Q: The site on HypA, a nickel incorporation protein for hydrogenase, is mostly strands, where backbone hydrogen-bonding groups lie among acidic, basic and nonpolar side chains. An antibody has to suit all of them at once.

The target, from Gammaproteobacteria, is: MHESGLITALLRQVEAQARAASASRVVGIELWVGALCGFSEAHLREHFAHEAQGSLAENAMLSVACSEDITHPDAAHLMLRSIEIR

The starting antibody Fv is: VH: QVQLVESGGGLVQPGGSLRLSCAASGLKFSTSGMNWVRQAPGKGLEWVSVIYMSGDTDYADSVKGRFTISRHNSKNTLYLEMNSLRPEDTAVYYCARRPRIVGGYFDVWGQGTTVTVSS VL: DIQLTQSPSSLSASVGDRVTITCQASQDISKFLNWYQQKPGKAPKLLIYDATKLQTGVPSRFSASGSGTDFTFTISSLQPEDIATYYCQHYYYVSDKKPTFGGGTKVEIK

Here is the predicted structure of the unmutated complex.
Amino acid sequence: MHESGLITALLRQVEAQARAASASRVVGIELWVGALCGFSEAHLREHFAHEAQGSLAENAMLSVACSEDITHPDAAHLMLRSIEIR
Amino acid sequence: QVQLVESGGGLVQPGGSLRLSCAASGLKFSTSGMNWVRQAPGKGLEWVSVIYMSGDTDYADSVKGRFTISRHNSKNTLYLEMNSLRPEDTAVYYCARRPRIVGGYFDVWGQGTTVTVSS
Amino acid sequence: DIQLTQSPSSLSASVGDRVTITCQASQDISKFLNWYQQKPGKAPKLLIYDATKLQTGVPSRFSASGSGTDFTFTISSLQPEDIATYYCQHYYYVSDKKPTFGGGTKVEIK
């Protein structure tokens, strides 16, 4: 799985949801990380911070839940669980 | 004004099925997790299920495999399909919003709908 | 999962009394504990979040303190409208954790 592609897709989803809700900023993001996703939490936070620069989600606080269930249907994916908007 | 209104409760025999609905006004489901919480007569609060904006779901062990949470975002409506109902599922069922990610609390609750499972 | 133990399970007090309720977590949950009021026949209402912070519109006679494993909820001067059951609640967004409620404390007026 390509790391930059996963973060790019996540940010597109966050922006689409924020726009649909007429939000001016995204202040928080709740992520679920599949057991086979291949990101460490630290690498995920670093990549997100870099990719989010200049976007509605710049400086959003990441809440990360890491799964240990390798049999989960989305074990290879990042899942956007919630956003907190302003 | 923000409101959640549950409906669909009733009397059902063990093994039966019900579908609960929760209609929202003044809030959108698309950004946060929506939850069901129940309260058996004379007992405390028990979390039942969540559906996240991603569509991912989770359930209390006591209902897993029997209950299915879902939502219709354009209708701002949350559902709980309850199958294989048991007497211990008798409760008032609330829908609740968790607006905040860190230290999550339920800030908006419906008034509840009553499910009674008895022969 | 994290267990929350509330004490006492019930109490009776007079109007004007100070009422104290405790909630003990089975492990350190930092400040991530919330308090709800549930009046008879009504839905729960959030009173306090993050251990100490009053929700908008909540009277100042309600307060709370604590962190880690030991948390306290206080009504400084009990009023007739405070007849309710009070619940502590925790949500810890670590993988596979689920929301947890305390068993509740029923408060009555003598």

Where do its loops sit?

A: Heavy CDR-H2 lies along target L80 to I83, heavy CDR-H3 covers target G28 to E30, M61 and E84, and light CDR-L3 reaches target S63. The structures and the binding outcomes drawn from them are all computed, not measured. Numbering is sequential along each chain. Antibody residues are marked heavy or light, and the rest are the target's.

Q: What is the binding consequence of heavy Y to I at position 52, heavy S to P at 54 and light Y to L at 91?

A: Greatly reduced binding is predicted. Heavy Y52 rests against R81, heavy S54 hydrogen-bonds to the L80 backbone, and light Y91 grazes E30. Proline lacks serine's hydroxyl and backbone NH, which may matter, but the mutant has no reliable pose and no single mutation can be blamed. The start remains the running best.

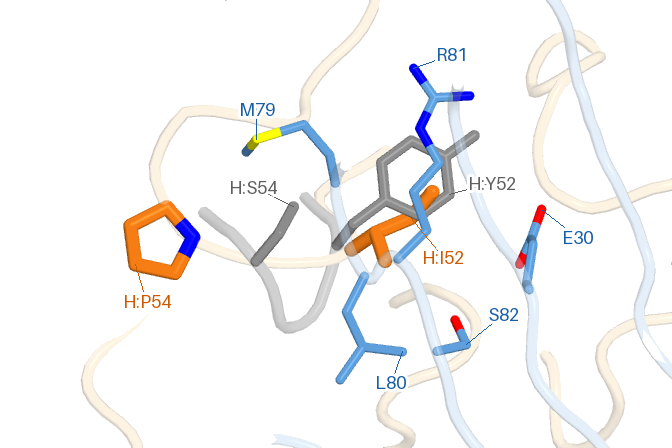
Heavy S54P and Y52I are laid onto the earlier pose near E30, L80 and R81, with old side chains gray, new ones orange and target residues blue. Dashes in these pictures mark polar contacts in a single prediction; the discussion ignores those that don't recur across predictions.

Q: Could heavy V to F at position 102, light Y to H at 93 and light V to S at 94 boost binding?

A: Yes, a large boost is predicted, and this mutant becomes the running best. Heavy V102 reaches only M61, whereas the broader phenylalanine covers M61, L62 and S63. Light H93 replaces packing against S63 with a backbone hydrogen bond, while light S94 only brushes V64 and A65. Heavy Y52 and S54 also gain hydrogen bonds to R81. Fuller coverage of the strands plausibly helps, though the mutations share the credit.

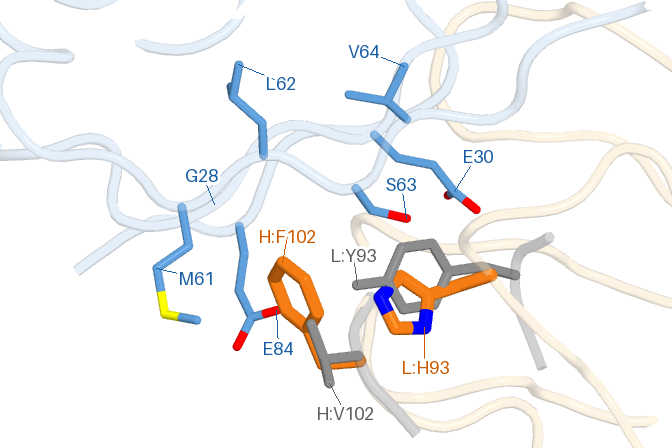
Light Y93H and heavy V102F are shown with M61, L62, S63 and V64.

Q: Is heavy Y to F at position 52, with light H to Y at 93 and light D to M at 96, an upgrade?

A: No, it is a large predicted downgrade. Heavy F52 still lies against E30 and R81 but has no hydroxyl to bond with R81. The pose shifts, and light Y93 meets R81 instead of S63. Light D96 hydrogen-bonds to W32 and touches S67, while the methionine lies against A65. Any of these lost polar links could contribute.

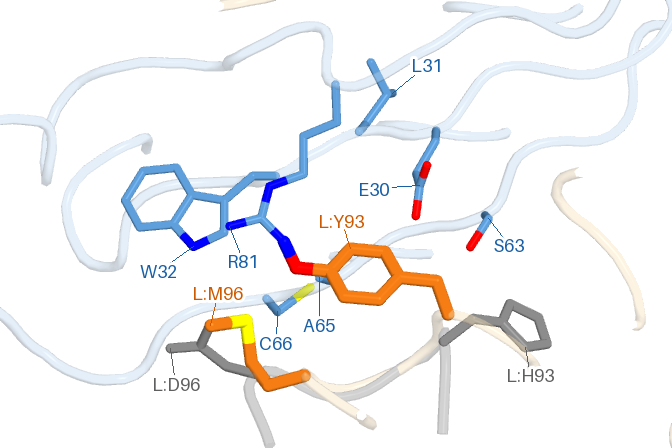
Light H93Y and D96M are shown with W32, S63, A65 and R81.

Q: Imagine the running best with heavy Y to F at position 52, heavy F to G at 102 and light S to G at 94. How would its affinity compare?

A: Its predicted affinity is far lower. Heavy F52 keeps its packing on R81 but loses the hydrogen bond and the E30 contact. Glycine at heavy 102 leaves M61 to S63 uncovered, and light G94 is as peripheral as the serine. The missing ring and hydroxyl are likely causes, although this mutant cannot separate them.

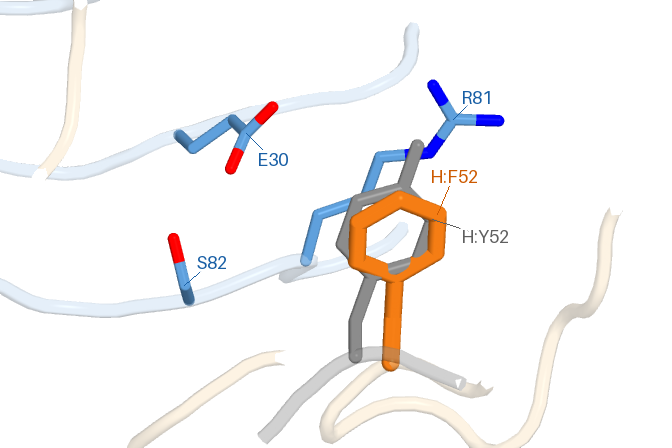
Heavy Y52F is shown with E30, R81 and S82.

Q: Is heavy T to G at position 31, with heavy Y to R at 52 and light D to E at 96, harmful or helpful?

A: Very harmful, the prediction suggests. Heavy T31 has no lasting contact in the running best, and glycine only skims S82 and I83. Light E96 keeps the bond to W32 but leaves S67. Heavy R52 puts a positive charge beside R81, and heavy M53 loses its backbone bond to that residue. Repulsion may be part of the cost.

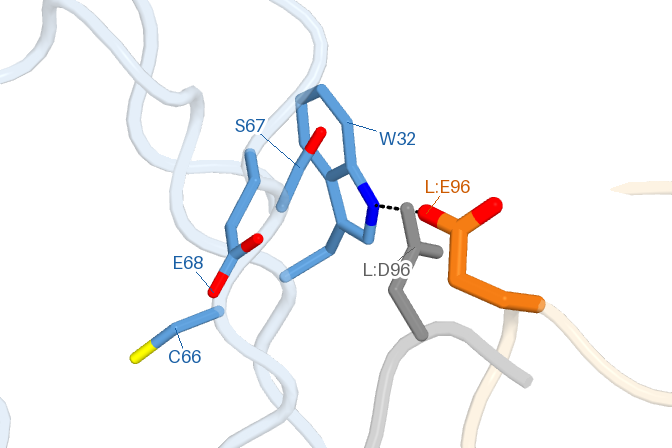
Light D96E is shown with W32, S67 and E68.

Q: What is the consequence of heavy Y to R at position 52 alone?

A: Predicted binding is reduced. Arginine still packs against E30 and R81, and even forms a salt bridge with E30. However, it replaces the hydrogen bond to R81 with a nearby like charge, and light D96 loses W32 and S67. A neutral ring with a hydroxyl seems better suited to lying between opposite charges.

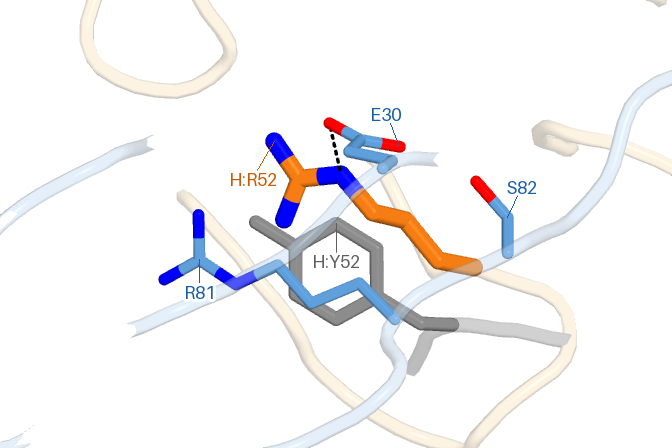
Heavy Y52R is shown with E30, R81 and S82.

Q: Could heavy R to V at position 100 strengthen binding?

A: No, it is expected to weaken it. Heavy R100 forms a salt bridge with E84. Valine touches more of the target, along G28 to E30 and S82 to E84, and makes a backbone bond to E84, but it cannot pair with the charge. Heavy S54 also loses hydrogen bonds to the L80 and R81 backbone. The added packing apparently does not repay these losses.

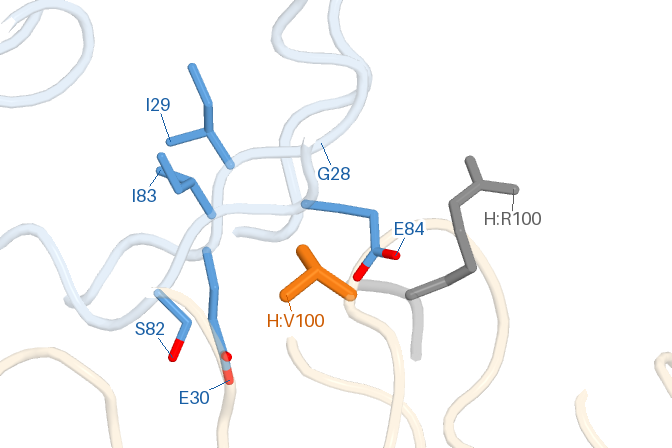
Heavy R100V is shown near G28 to E30 and S82 to E84, with the old binder laid onto the new pose.

Q: Is heavy I to L at position 101 an upgrade?

A: No, the prediction is a severe downgrade. Heavy I101 sits across G28 to E30 and S82 to E84, with a backbone bond to E84. With leucine, no dependable pose emerges. The two side chains have the same size and are both nonpolar, so isoleucine's branching next to the backbone probably matters, either for the fit or for the loop's shape.

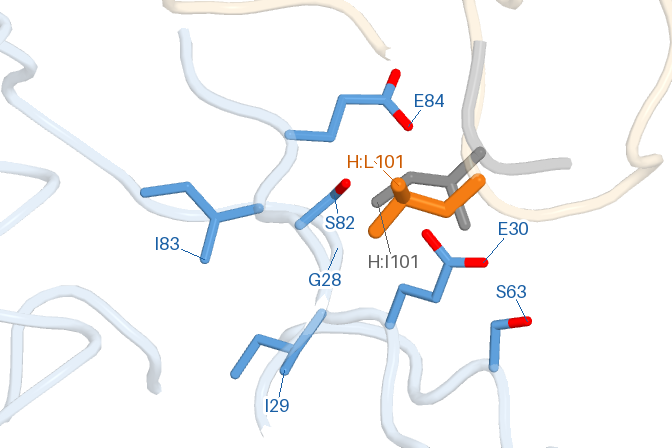
Heavy I101L is shown with G28 to E30 and S82 to E84.

Q: Suppose the running best carries heavy Y to Q at position 52, heavy M to L at 53 and light D to L at 96. How would affinity compare?

A: It is predicted to be much lower. In the running best, heavy Y52 bonds to R81, heavy M53 pairs backbones with R81 while lying on S82 and I83, and light D96 bonds to W32. All are altered together and the mutant's placement is uncertain, so there are no new contacts to explain the drop.

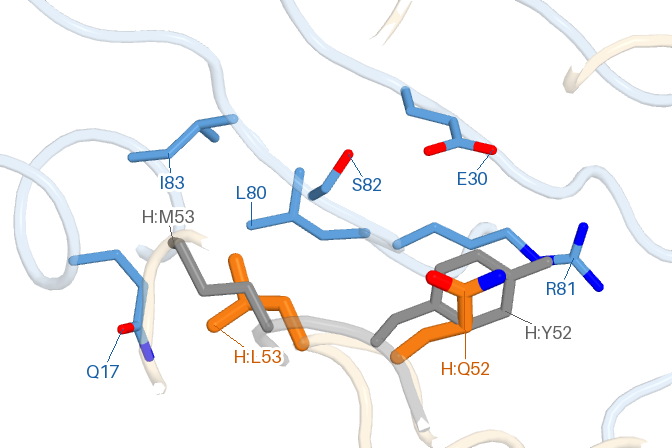
Heavy M53L and Y52Q are shown with E30, R81, S82 and I83.

Q: Is heavy S to R at position 54 harmful or helpful?

A: Strongly harmful, as modelled. The small serine sits close to the strand and hydrogen-bonds to the backbone of L80 and R81. Arginine gives up those bonds, touching L80 and reaching out to bond with Q13, while heavy Y52 loses its E30 contact and R81 bond. A long side chain seems to disturb this close pairing.

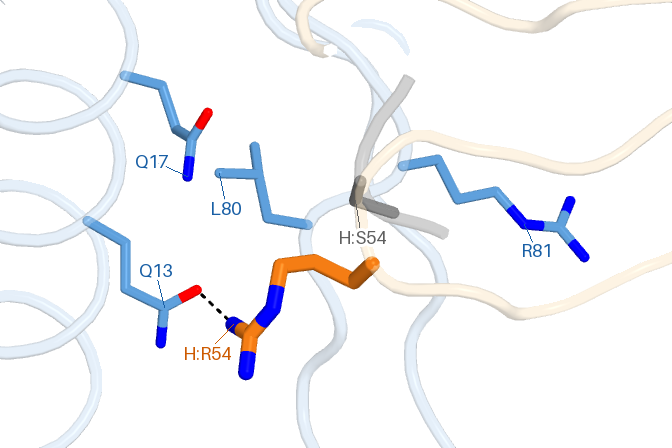
Heavy S54R is shown with Q13, Q17, L80 and R81.

Q: What does light Y to K at position 91 do to binding?

A: Predicted binding is essentially unaltered, and the mutation is not carried forward. Light Y91 hydrogen-bonds to E30, whereas lysine finds no stable partner despite its complementary charge. Light H93 gains a backbone bond to V64, and light D96 loses its bond to W32. Either the lost bonds matter little or the gain offsets them.

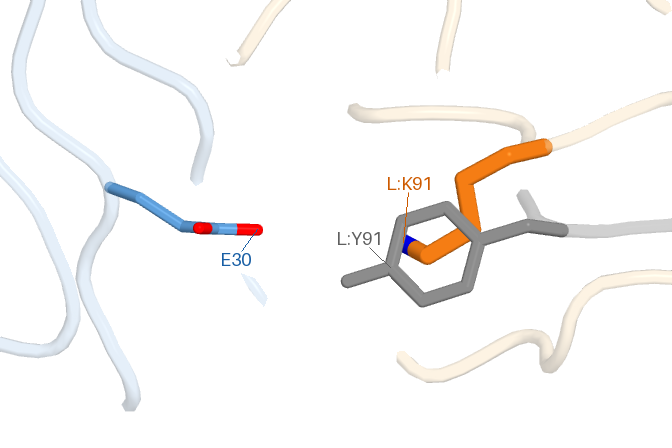
Light Y91K is shown with E30.

Q: Could heavy Y to N at position 52, heavy R to K at 100 and light S to Y at 94 improve binding?

A: No, a steep fall is predicted. Asparagine lacks the ring that lies on E30 and R81, lysine keeps the charge facing E84 but shortens its reach, and tyrosine adds bulk near V64 and A65. With no trustworthy pose for the mutant, these remain only possible causes.

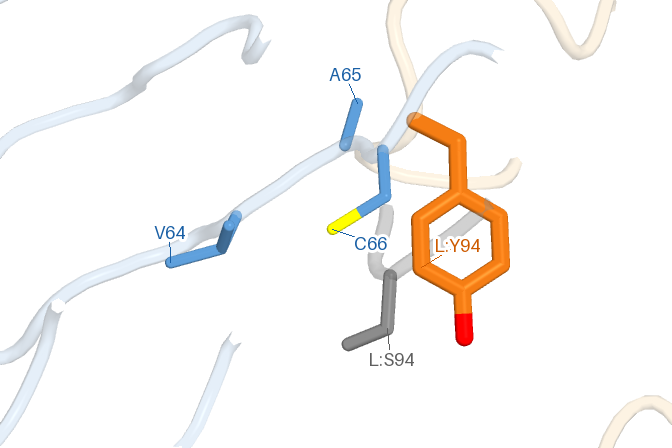
Light S94Y is laid onto the earlier pose beside V64, A65 and C66.

Q: Is heavy S to E at position 32, with heavy Y to R at 52 and light D to N at 96, an upgrade?

A: No, it is a major downgrade in the prediction, and the complex cannot be placed with confidence. Heavy S32 has no regular target contact to lose, and light N96 removes a charge near W32 and S67. Heavy R52 is already unfavorable alone, but what the others add is unresolved.

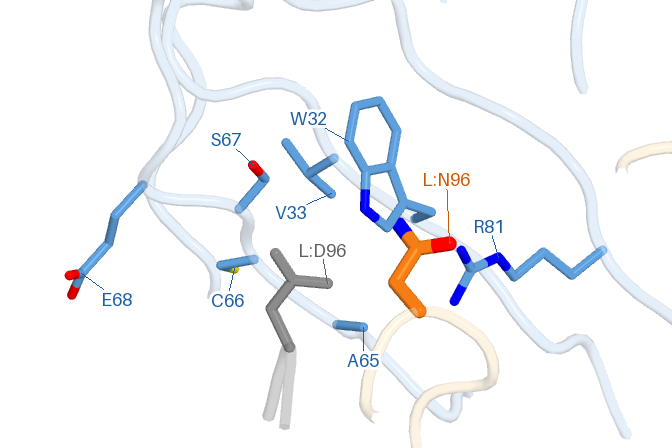
Light D96N is laid onto the earlier pose near W32, S67 and E68.

Q: Picture the running best with heavy T to K at position 31, heavy D to E at 58 and light S to F at 95. How would affinity compare?

A: The computed affinity is far lower. Heavy D58 hardly reaches R81, and the longer glutamate makes a salt bridge with it. Neither residue at heavy 31 holds the target, and light F95 loses the serine's faint contact with V64 and A65. The pose shifts and light D96 leaves W32 and S67, so the new salt bridge may come at the expense of the overall fit.

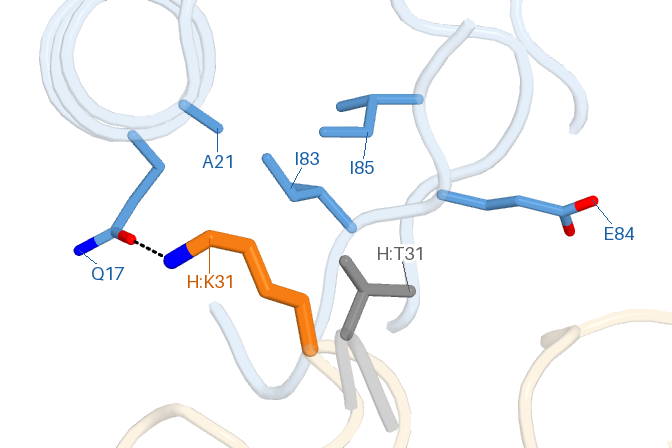
Heavy T31K is shown with Q17, A21, I83 and E84.

Q: Is heavy D to P at position 56 harmful or helpful?

A: Helpful, by prediction, and this mutant becomes the running best. Heavy D56 forms a salt bridge with R81. Proline gives that up and packs along M79, L80 and R81, while heavy S54 trades a hydrogen bond to the L80 backbone for one to Q17. The nonpolar ring plausibly suits this stretch and may also steady the loop.

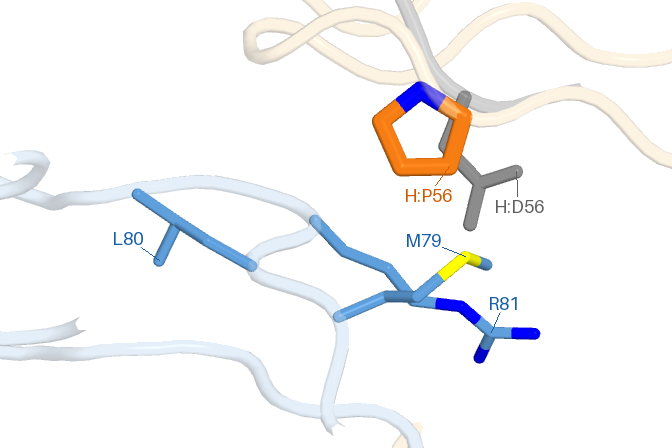
Heavy D56P is shown with M79, L80 and R81.

Q: Which design is best overall?

A: It is the one carrying heavy P56 and F102 with light H93 and S94. Its modelled interface is confident, and its predicted binding is far better than the start's.

Its sequence is: VH: QVQLVESGGGLVQPGGSLRLSCAASGLKFSTSGMNWVRQAPGKGLEWVSVIYMSGPTDYADSVKGRFTISRHNSKNTLYLEMNSLRPEDTAVYYCARRPRIFGGYFDVWGQGTTVTVSS VL: DIQLTQSPSSLSASVGDRVTITCQASQDISKFLNWYQQKPGKAPKLLIYDATKLQTGVPSRFSASGSGTDFTFTISSLQPEDIATYYCQHYYHSSDKKPTFGGGTKVEIK

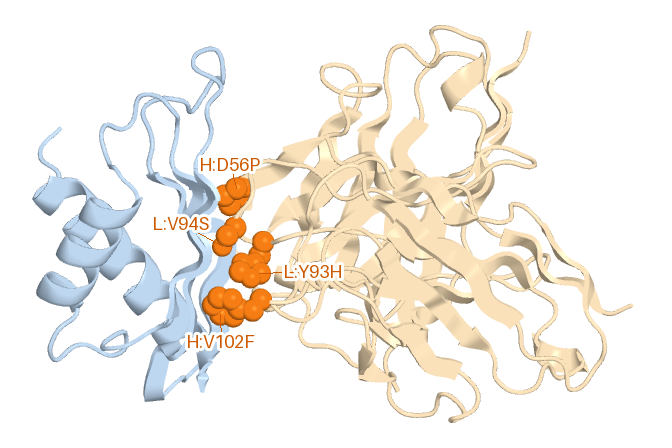
The whole final complex is shown with the target pale blue, the binder pale orange and the side chains that differ from the start as orange spheres.

Q: What does this target want from a binder?

A: The predictions favor a close fit along its strands. Around R81, that means tyrosine at heavy 52, backbone pairing from heavy M53, a small hydrogen-bonding serine at heavy 54 and proline at heavy 56. In CDR-H3, heavy R98 and R100 pair with E30 and E84, and heavy 101 needs isoleucine's shape. The strand from M61 to V64 is met by an aromatic ring at heavy 102 and polar groups at light 93 and 94, a combination supported only as a set.

The predictions disfavor arginine at heavy 52 or 54, valine at heavy 100 and leucine at heavy 101. Every mutant that replaces heavy Y52 fares worse, though most carry other mutations too. They also caution against chasing salt bridges, since adding one can accompany a poorer design and giving one up for packing can improve it.